# Side-chain swaps in a nanobody against a stress responsive A/B barrel domain

An arginine on a strand marked one edge of a largely helical site on the target, the Stress responsive A/B Barrel Domain from Bacteroidia. The helices offered small hydrophobic side chains interspersed with charges. All structures were predicted, and every verdict on binding came from scoring those models, not from measurement.

Target sequence: MIKHVVLFKFKKELEESARTKKLSELKQALDDLKNHIPELISIETGINANPQESYDLSLISEFKGWDELKAYVVHPEHQKVAVIIRKMLDERACVDYEV

Starting nanobody (VHH): EVQLLESGGGEVQPGGSLRLSCAASGFTFSTYFMSWYRQAPGKQREWVSTITSKGLTAYAESVKGRFTISRDNAKNTLYLQMSSLRAEDTAVYYCAAVDIEKLSLSDIFKELEYYWGQGTLVTVKP

The two are predicted to dock like this:
């Protein structure tokens, strides 16, 4: 079992209300991937609620193994969301670990 | 040098079948993810199917149940068995390869780098 954990920091160029709406839309798009990608066992996204932290969104996902994680990465439904993220992204961090 | 050479395209009647092949060289075929894409005249290239190095398969909704992707690692060859063909399946079909060892799993949102074949034309007559 592989846990894939990602933190996203997005560009701050958007107005606050537009930014909040964009984060909610992105959270929904990520959460919906489990409906299209059979290799994705579980996915949970969280919007940062601590104003003293600079990262905006967390992603915690689970796969049976490394091949399933790689299949998720190249999946066209994941690639659609990846296009959106690439346009918004300032920084990211990722940890992948076995359970 | 990576080379991908598609073959097996041609003209077919609606409801007919074709088998496409893609001969690969210049890389360790068994460790790559392999895909079929297609491009109809005047349209953007669209994904058809992917097979992983371990044999997991995925299909676009428009081809599920009609197309079967497979690979023969001993022959370095990717296949697409197409059946129940329809006019909308008319397109140039491309073989594509992704080196997953060069894929950054810490930056999975980077644009993928594909190697592409030259394509093979499939025409389903009206």
């Amino acid at each position: 079992m592989i846990k894939h954990v990602v933190l996203f920091k997005f560009k701050k160029e958007l107005e606050e209300s537009a930014r909040t709406k964009k984060l909610s839309e992105l959270k929904q798009a990520l959460d919906d991937l489990k409906n299209h990608i059979p290799e994705l066992i579980s996915i949970e996204t969280g919007i940062n609620a601590n104003p003293q932290e600079s990262y905006d969104l967390s992603l915690i996902s689970e796969f049976k193994g490394w091949d399933e994680l790689k299949a998720y990465v190249v999946h066209p439904e994941h690639q659609k969301v990846a296009v959106i993220i690439r346009k918004m992204l300032d920084e990211r961090a990722c940890v992948d670990y076995e359970v | 040098e990576v080379q991908l050479l598609e073959s097996g395209g041609g003209e077919v009647q609606p409801g007919g079948s074709l088998r496409l092949s893609c001969a690969a060289s210049g890389f360790t075929f068994s460790t790559y993810f392999m895909s079929w894409y297609r491009q109809a005249p005047g349209k953007q290239r669209e994904w058809v199917s992917t097979i992983t190095s371990k044999g997991l398969t995925a299909y676009a909704e428009s081809v599920k149940g009609r197309f079967t992707i497979s690979r023969d690692n001993a022959k370095n060859t990717l296949y697409l068995q197409m059946s129940s063909l329809r006019a909308e399946d008319t397109a140039v079909y491309y073989c594509a390869a992704v080196d997953i060892e060069k894929l950054s799993l810490s930056d999975i949102f980077k644009e993928l780098e594909y190697y592409w074949g030259q394509g093979t034309l499939v025409t389903v007559k009206p």

Numbering ran sequentially along each chain, not by an antibody scheme. Initially, the binder's CDR3 reached from that arginine, target R92, across target V73, V74 and R86. CDR2 met the target's acidic E39, D67 and E68, while CDR1 residue F33 lay against target K70, A71 and V74. All swaps were in the binder, each trial building on the best design so far, the current lead.

## Trial 1: I108L+F109L+L112H

I108L+F109L+L112H scored below the starting design. The original residues had touched target H4, F8 and a helical stretch from V73 to R86. The variant could not be placed reliably, so its contacts offered no explanation.

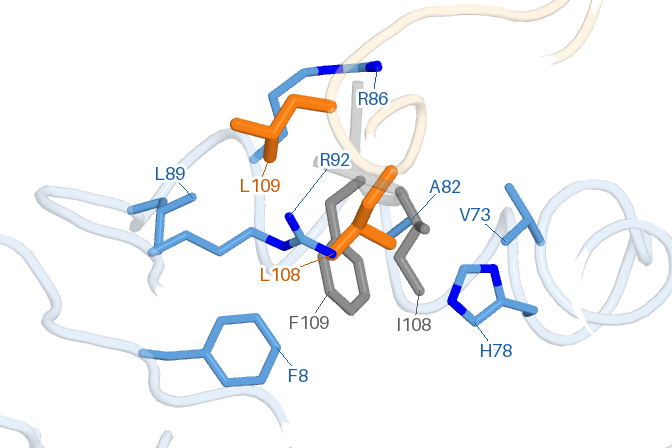
I108L and F109L near target F8, V73 and R86, with old side chains gray, new ones orange and target residues blue. These views use one predicted model apiece and draw its polar contacts as dashes; the discussion ignores those that don't recur across predictions.

## Trial 2: I108V+F109V

I108V+F109V scored level with the starting design and was not kept. Binder V108 only grazed target A82 and R92, and V109 only R86. Losing so much packing at no evident cost suggested that neither original side chain was essential.

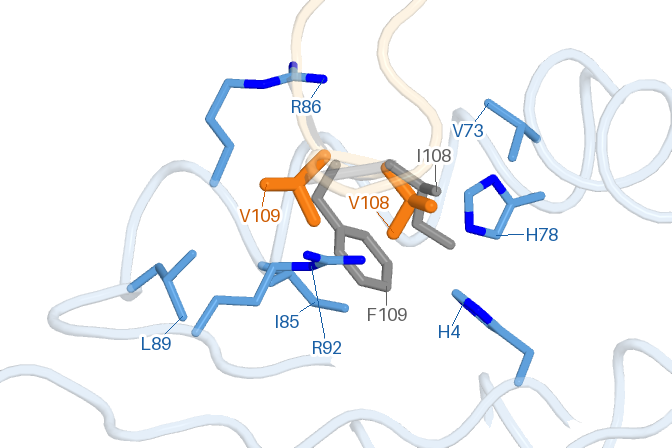
I108V and F109V near target H4, V73, R86 and R92.

## Trial 3: L56I+A58N+E111P

L56I+A58N+E111P was a far better predicted binder and became the current lead. In CDR2, I56 added target D67 and A71 to leucine's contacts with E39 and E68. Binder N58 hydrogen-bonded to target E39 and touched H75, where alanine had lacked a steady partner. In CDR3, P111 settled against target R86, possibly stiffening the loop. The swaps' separate contributions were unresolved.

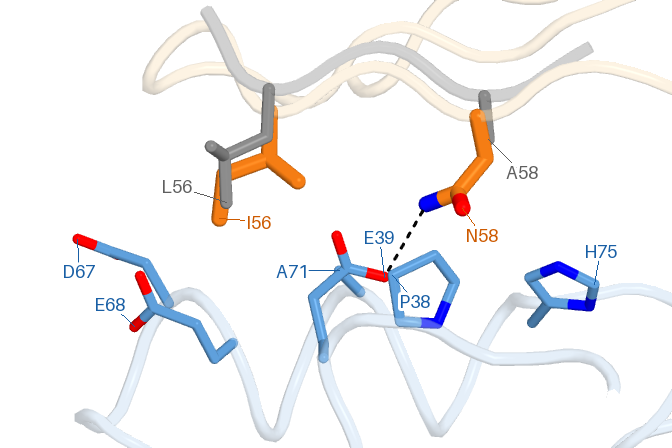
L56I and A58N near target E39, D67, E68, A71 and H75.

## Trial 4: L105R+S106Y

Predicted affinity was essentially unchanged by L105R+S106Y, and the current lead stayed. Binder R105 gave up leucine's packing against target L69 and V73 but kept a backbone hydrogen bond to R92, while Y106 lost its own. The contacts did not explain this tolerance.

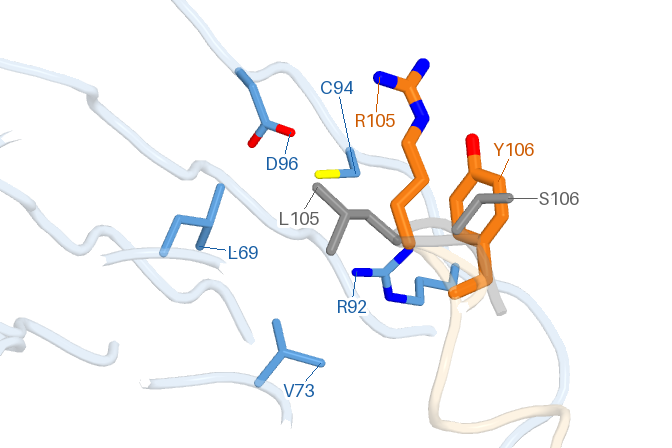
L105R and S106Y near target L69, V73 and R92.

## Trial 5: F33L+T52Y

F33L+T52Y underperformed the current lead in silico. Binder Y52 gained target V74, but L33 no longer reached target K70, and binder E101 lost its salt bridge to that lysine. A phenyl ring may have supported the lysine's aliphatic stem better than leucine could.

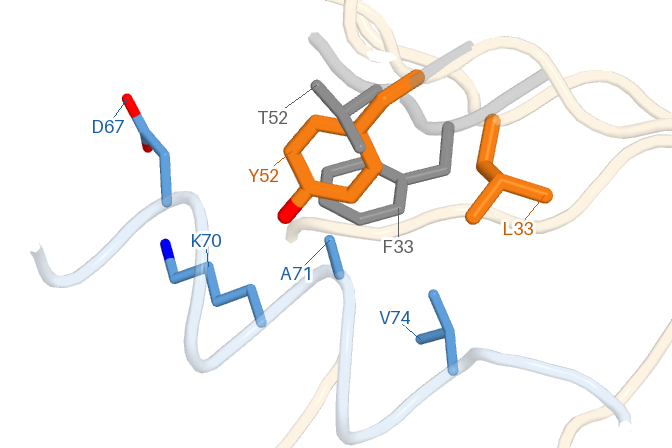
F33L and T52Y near target K70, A71 and V74.

## Trial 6: I56L+P111E

The double reversion I56L+P111E was inferior by the score. Binder L56 merely brushed target E39, and E111 scarcely met target R86. Because binder N58 remained, I56, P111 or both evidently contributed to the earlier gain, plausibly through closer packing.

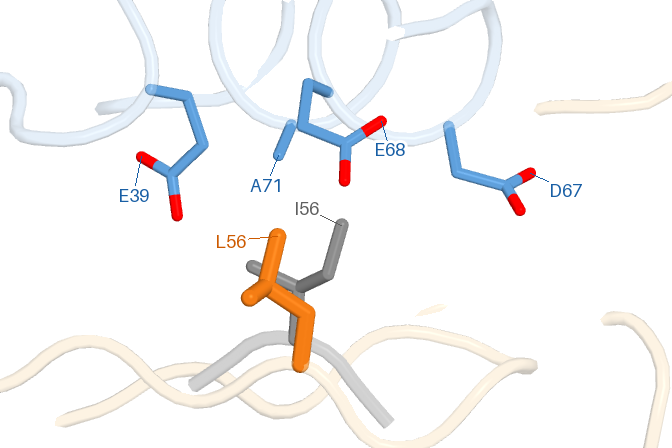
I56L near target E39, D67, E68 and A71.

## Trial 7: I56W+P111Y+L112Y

I56W+P111Y+L112Y scored far below the current lead. No dependable binding arrangement emerged. The aromatics may have been too bulky for the places that smaller residues had occupied against target A71, R86 and V74.

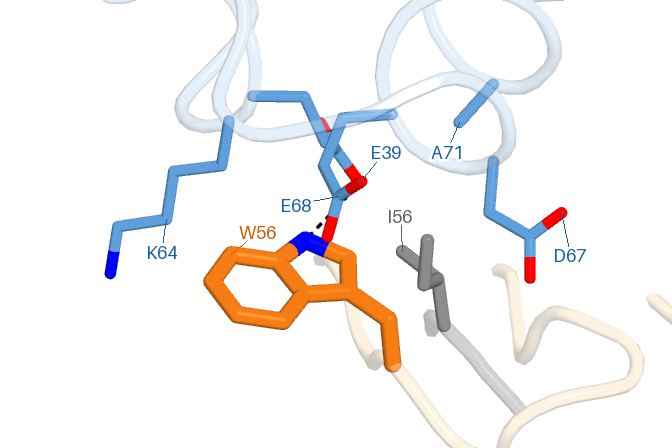
I56W near target E39, D67, E68 and A71.

## Trial 8: E101D+L112M

With E101D+L112M, predicted affinity was much lower. Binder D101, one methylene shorter than glutamate, lost the salt bridge to target K70, while M112 still touched target V74 and Q79. Contacts with target A71, R86 and R92 also lapsed elsewhere, so the cost may have reflected a wider shift.

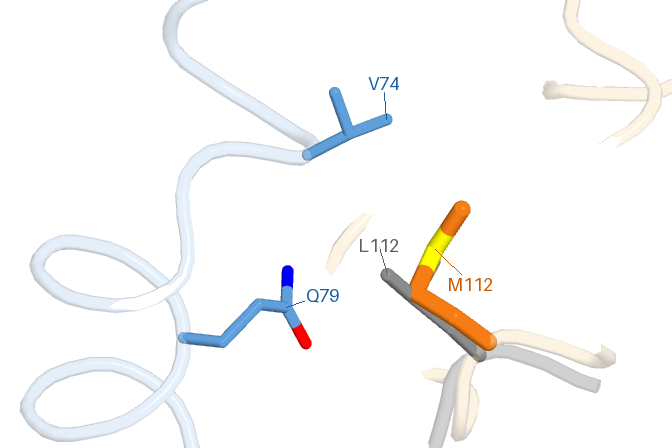
L112M near target V74 and Q79.

## Trial 9: L103F+F109L

L103F+F109L outperformed the current lead in silico and replaced it. Binder F103 rested on target V73, which leucine had hardly reached. Binder L109 retained target R86 and L89 but shed F8, I85 and R92. The larger ring at 103 may have covered the helix better, although neither swap was tested alone.

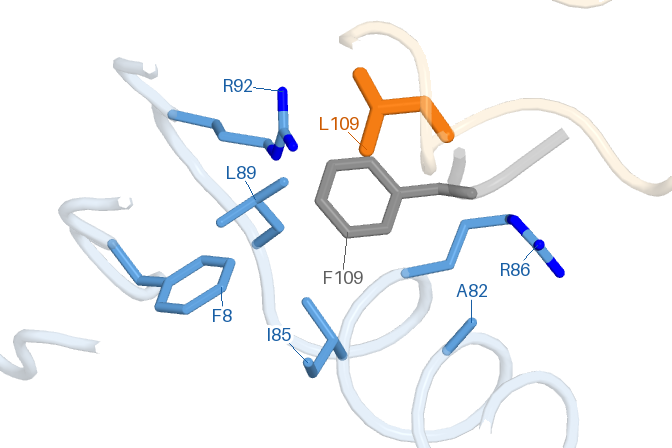
F109L near target F8, I85, R86 and L89.

## Trial 10: F33V+I56H+L105I

F33V+I56H+L105I was a much poorer predicted binder. Binder V33 lost target K70, and I105 left target L69, K70 and V73 for C94. Binder H56 hydrogen-bonded to target E39 but surrendered D67, E68 and A71. Thinner packing along this helix was a plausible cause.

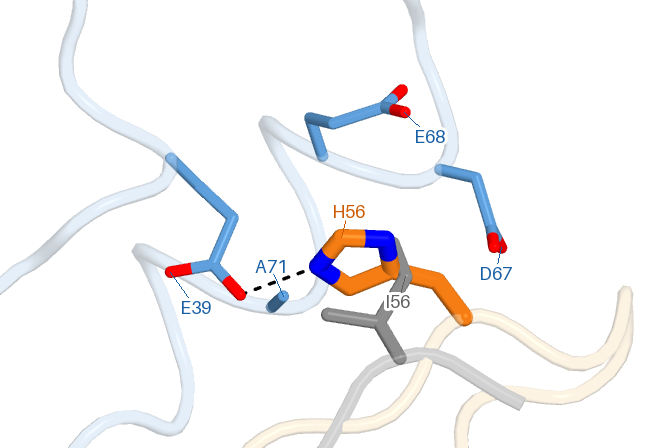
I56H near target E39, D67, E68 and A71.

## Trial 11: F33D+I56Y+L112T

F33D+I56Y+L112T was far inferior by the score. The model gave no trustworthy placement. Binder F33 and L112 had both covered target V74, so polar replacements may have suited that surface poorly, and tyrosine added bulk at 56.

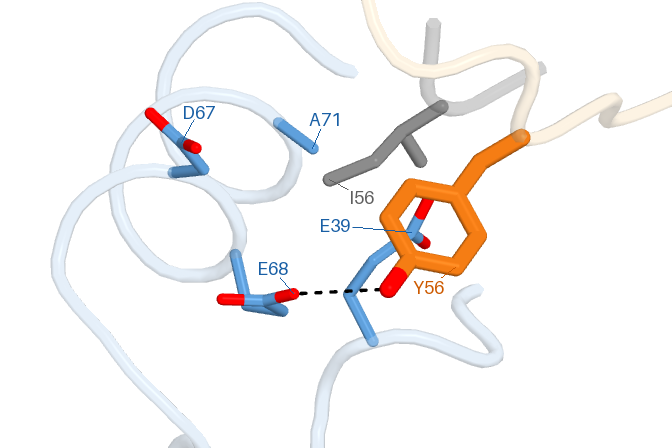
I56Y near target E39, D67, E68 and A71.

## Trial 12: N58M+L109F+P111E

N58M+L109F+P111E scored below the current lead. Binder M58 touched target A71 and H75 but lacked the amide that had bonded to E39. Binder F109 lost the backbone hydrogen bond to target R86. A new salt bridge from binder E111 to that arginine apparently did not compensate.

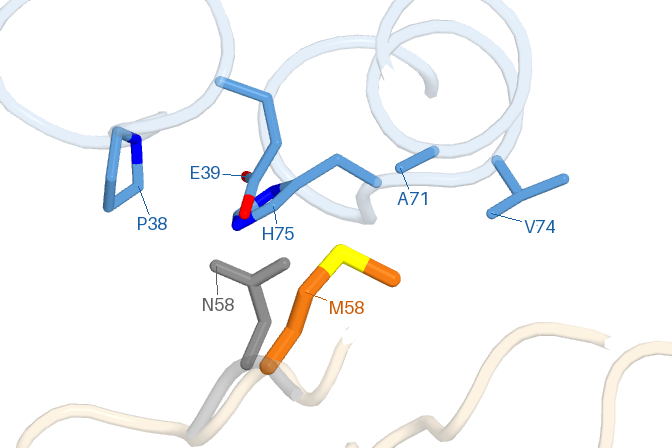
N58M near target E39, A71 and H75.

## Trial 13: F33Y+L105F

Predicted affinity was lower for F33Y+L105F. Binder Y33 kept the same partners, target K70 and V74. Binder F105 lost target V73, and neighboring S106 lost its backbone bond to target R92, suggesting that the ring displaced this part of CDR3.

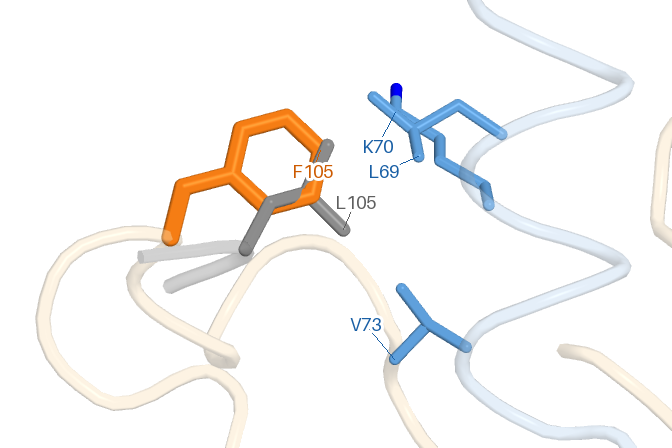
L105F near target L69, K70 and V73.

## Trial 14: I56K+L109D

I56K+L109D underperformed heavily in silico. No reliable complex was obtained, although lysine might have seemed a match for the target's acidic patch. Placing charges where aliphatic residues had met target A71 and L89 could have carried a desolvation cost.

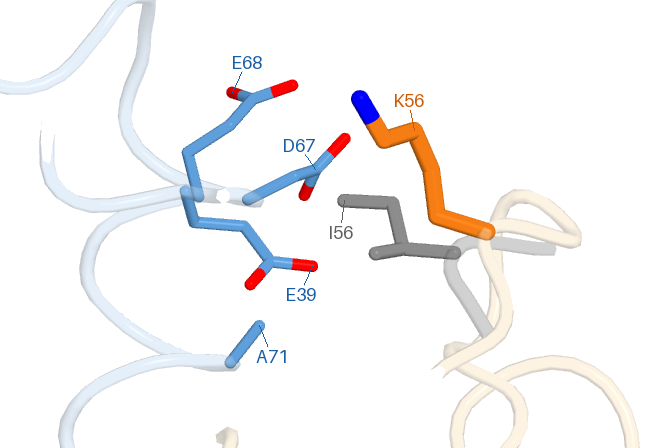
I56K near target E39, D67, E68 and A71.

## Trial 15: I56N+S106D+L112H

I56N+S106D+L112H fell far below the current lead by the score. Its placement was too uncertain to assign contacts. Two hydrophobic packing residues had become polar, and any attraction between binder D106 and target R92 was presumably insufficient.

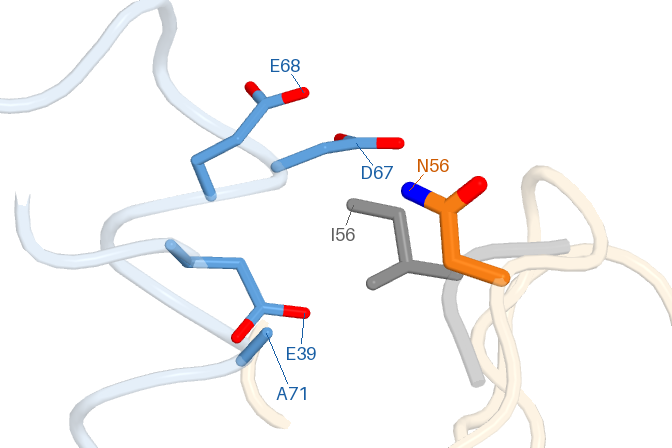
I56N near target E39, D67, E68 and A71.

## Trial 16: I100Y+L105W+P111D

I100Y+L105W+P111D was a poorer predicted binder. Binder Y100 added target V73 and V74, and D111 formed a salt bridge with target R86. However, binder W105 lost target L69, K70 and V73, while binder F103 and S106 lost their respective holds on V73 and R92. The bulkier residues may have crowded the loop.

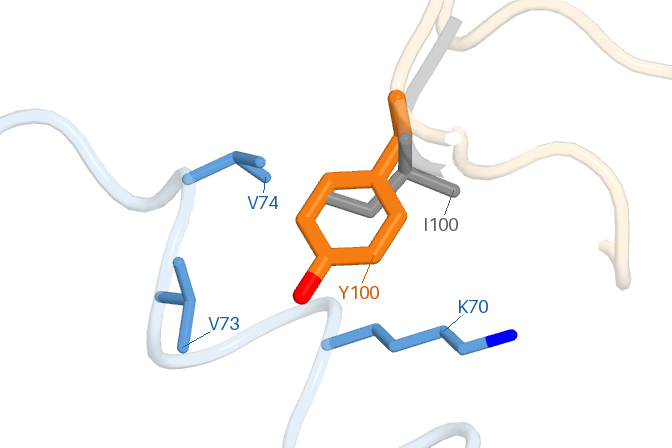
I100Y near target K70, V73 and V74.

## Trial 17: I100M+I108D

I100M+I108D was superior by the score and became the current lead. Where isoleucine had touched only target K70, binder M100 made a backbone hydrogen bond to it and lay across V73 and V74. Binder D108 gave up target A82 and R86 but hydrogen-bonded to H4, touched V73 and formed a salt bridge with R92, suggesting that this corner suited a carboxylate. The joint gain came despite the loss of the salt bridge between binder E101 and target K70.

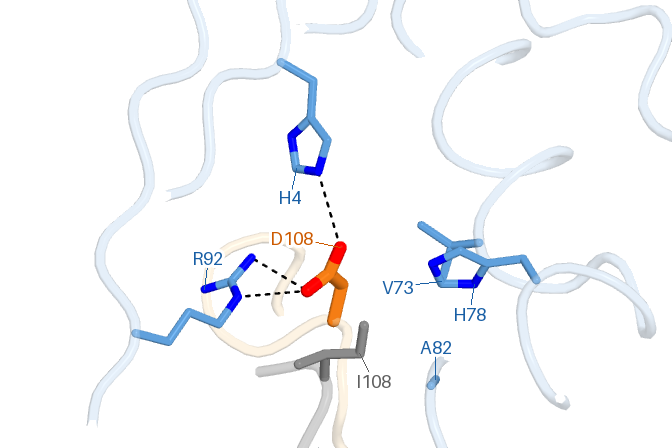
I108D near target H4, V73 and R92.

## L56I+A58N+I100M+L103F+I108D+F109L+E111P

The best design overall combined the swaps of trials 3, 9 and 17. It scored far above the start, with a confidently predicted interface.

Final sequence: EVQLLESGGGEVQPGGSLRLSCAASGFTFSTYFMSWYRQAPGKQREWVSTITSKGITNYAESVKGRFTISRDNAKNTLYLQMSSLRAEDTAVYYCAAVDMEKFSLSDDLKPLEYYWGQGTLVTVKP

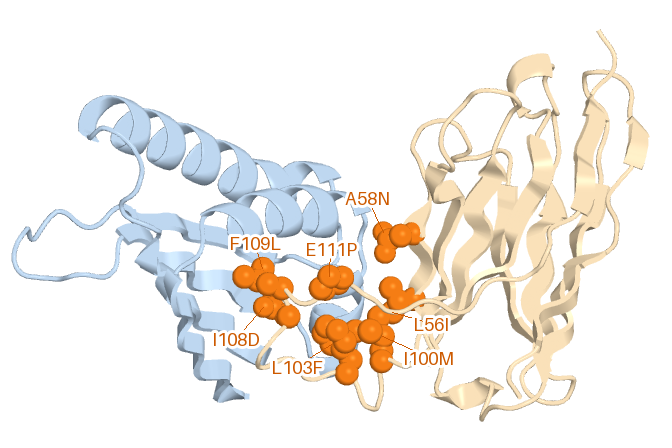
The final complex, with the target pale blue, the binder pale orange and side chains differing from the start as orange spheres.

## What the predictions favored

The predictions favored hydrophobic cover for the target helix from L69 to V74, supplied by binder F33, M100, F103, L105 and L112. At the target's acidic patch, they favored the β-branched binder I56, with N58 offering an amide to target E39. At the basic edge, the best design set binder D108 against target H4 and R92, with L109 and P111 at target R86 and a backbone bond from binder S106 to target R92.

Designs scored lower whenever binder F33, I56 or L112 was replaced, an aromatic occupied position 105, or P111 became acidic again. These swaps always came with others, so each was only a provisional thing to avoid. Overall, the models favored close nonpolar packing on the helix, with polar groups placed where they reached a specific partner.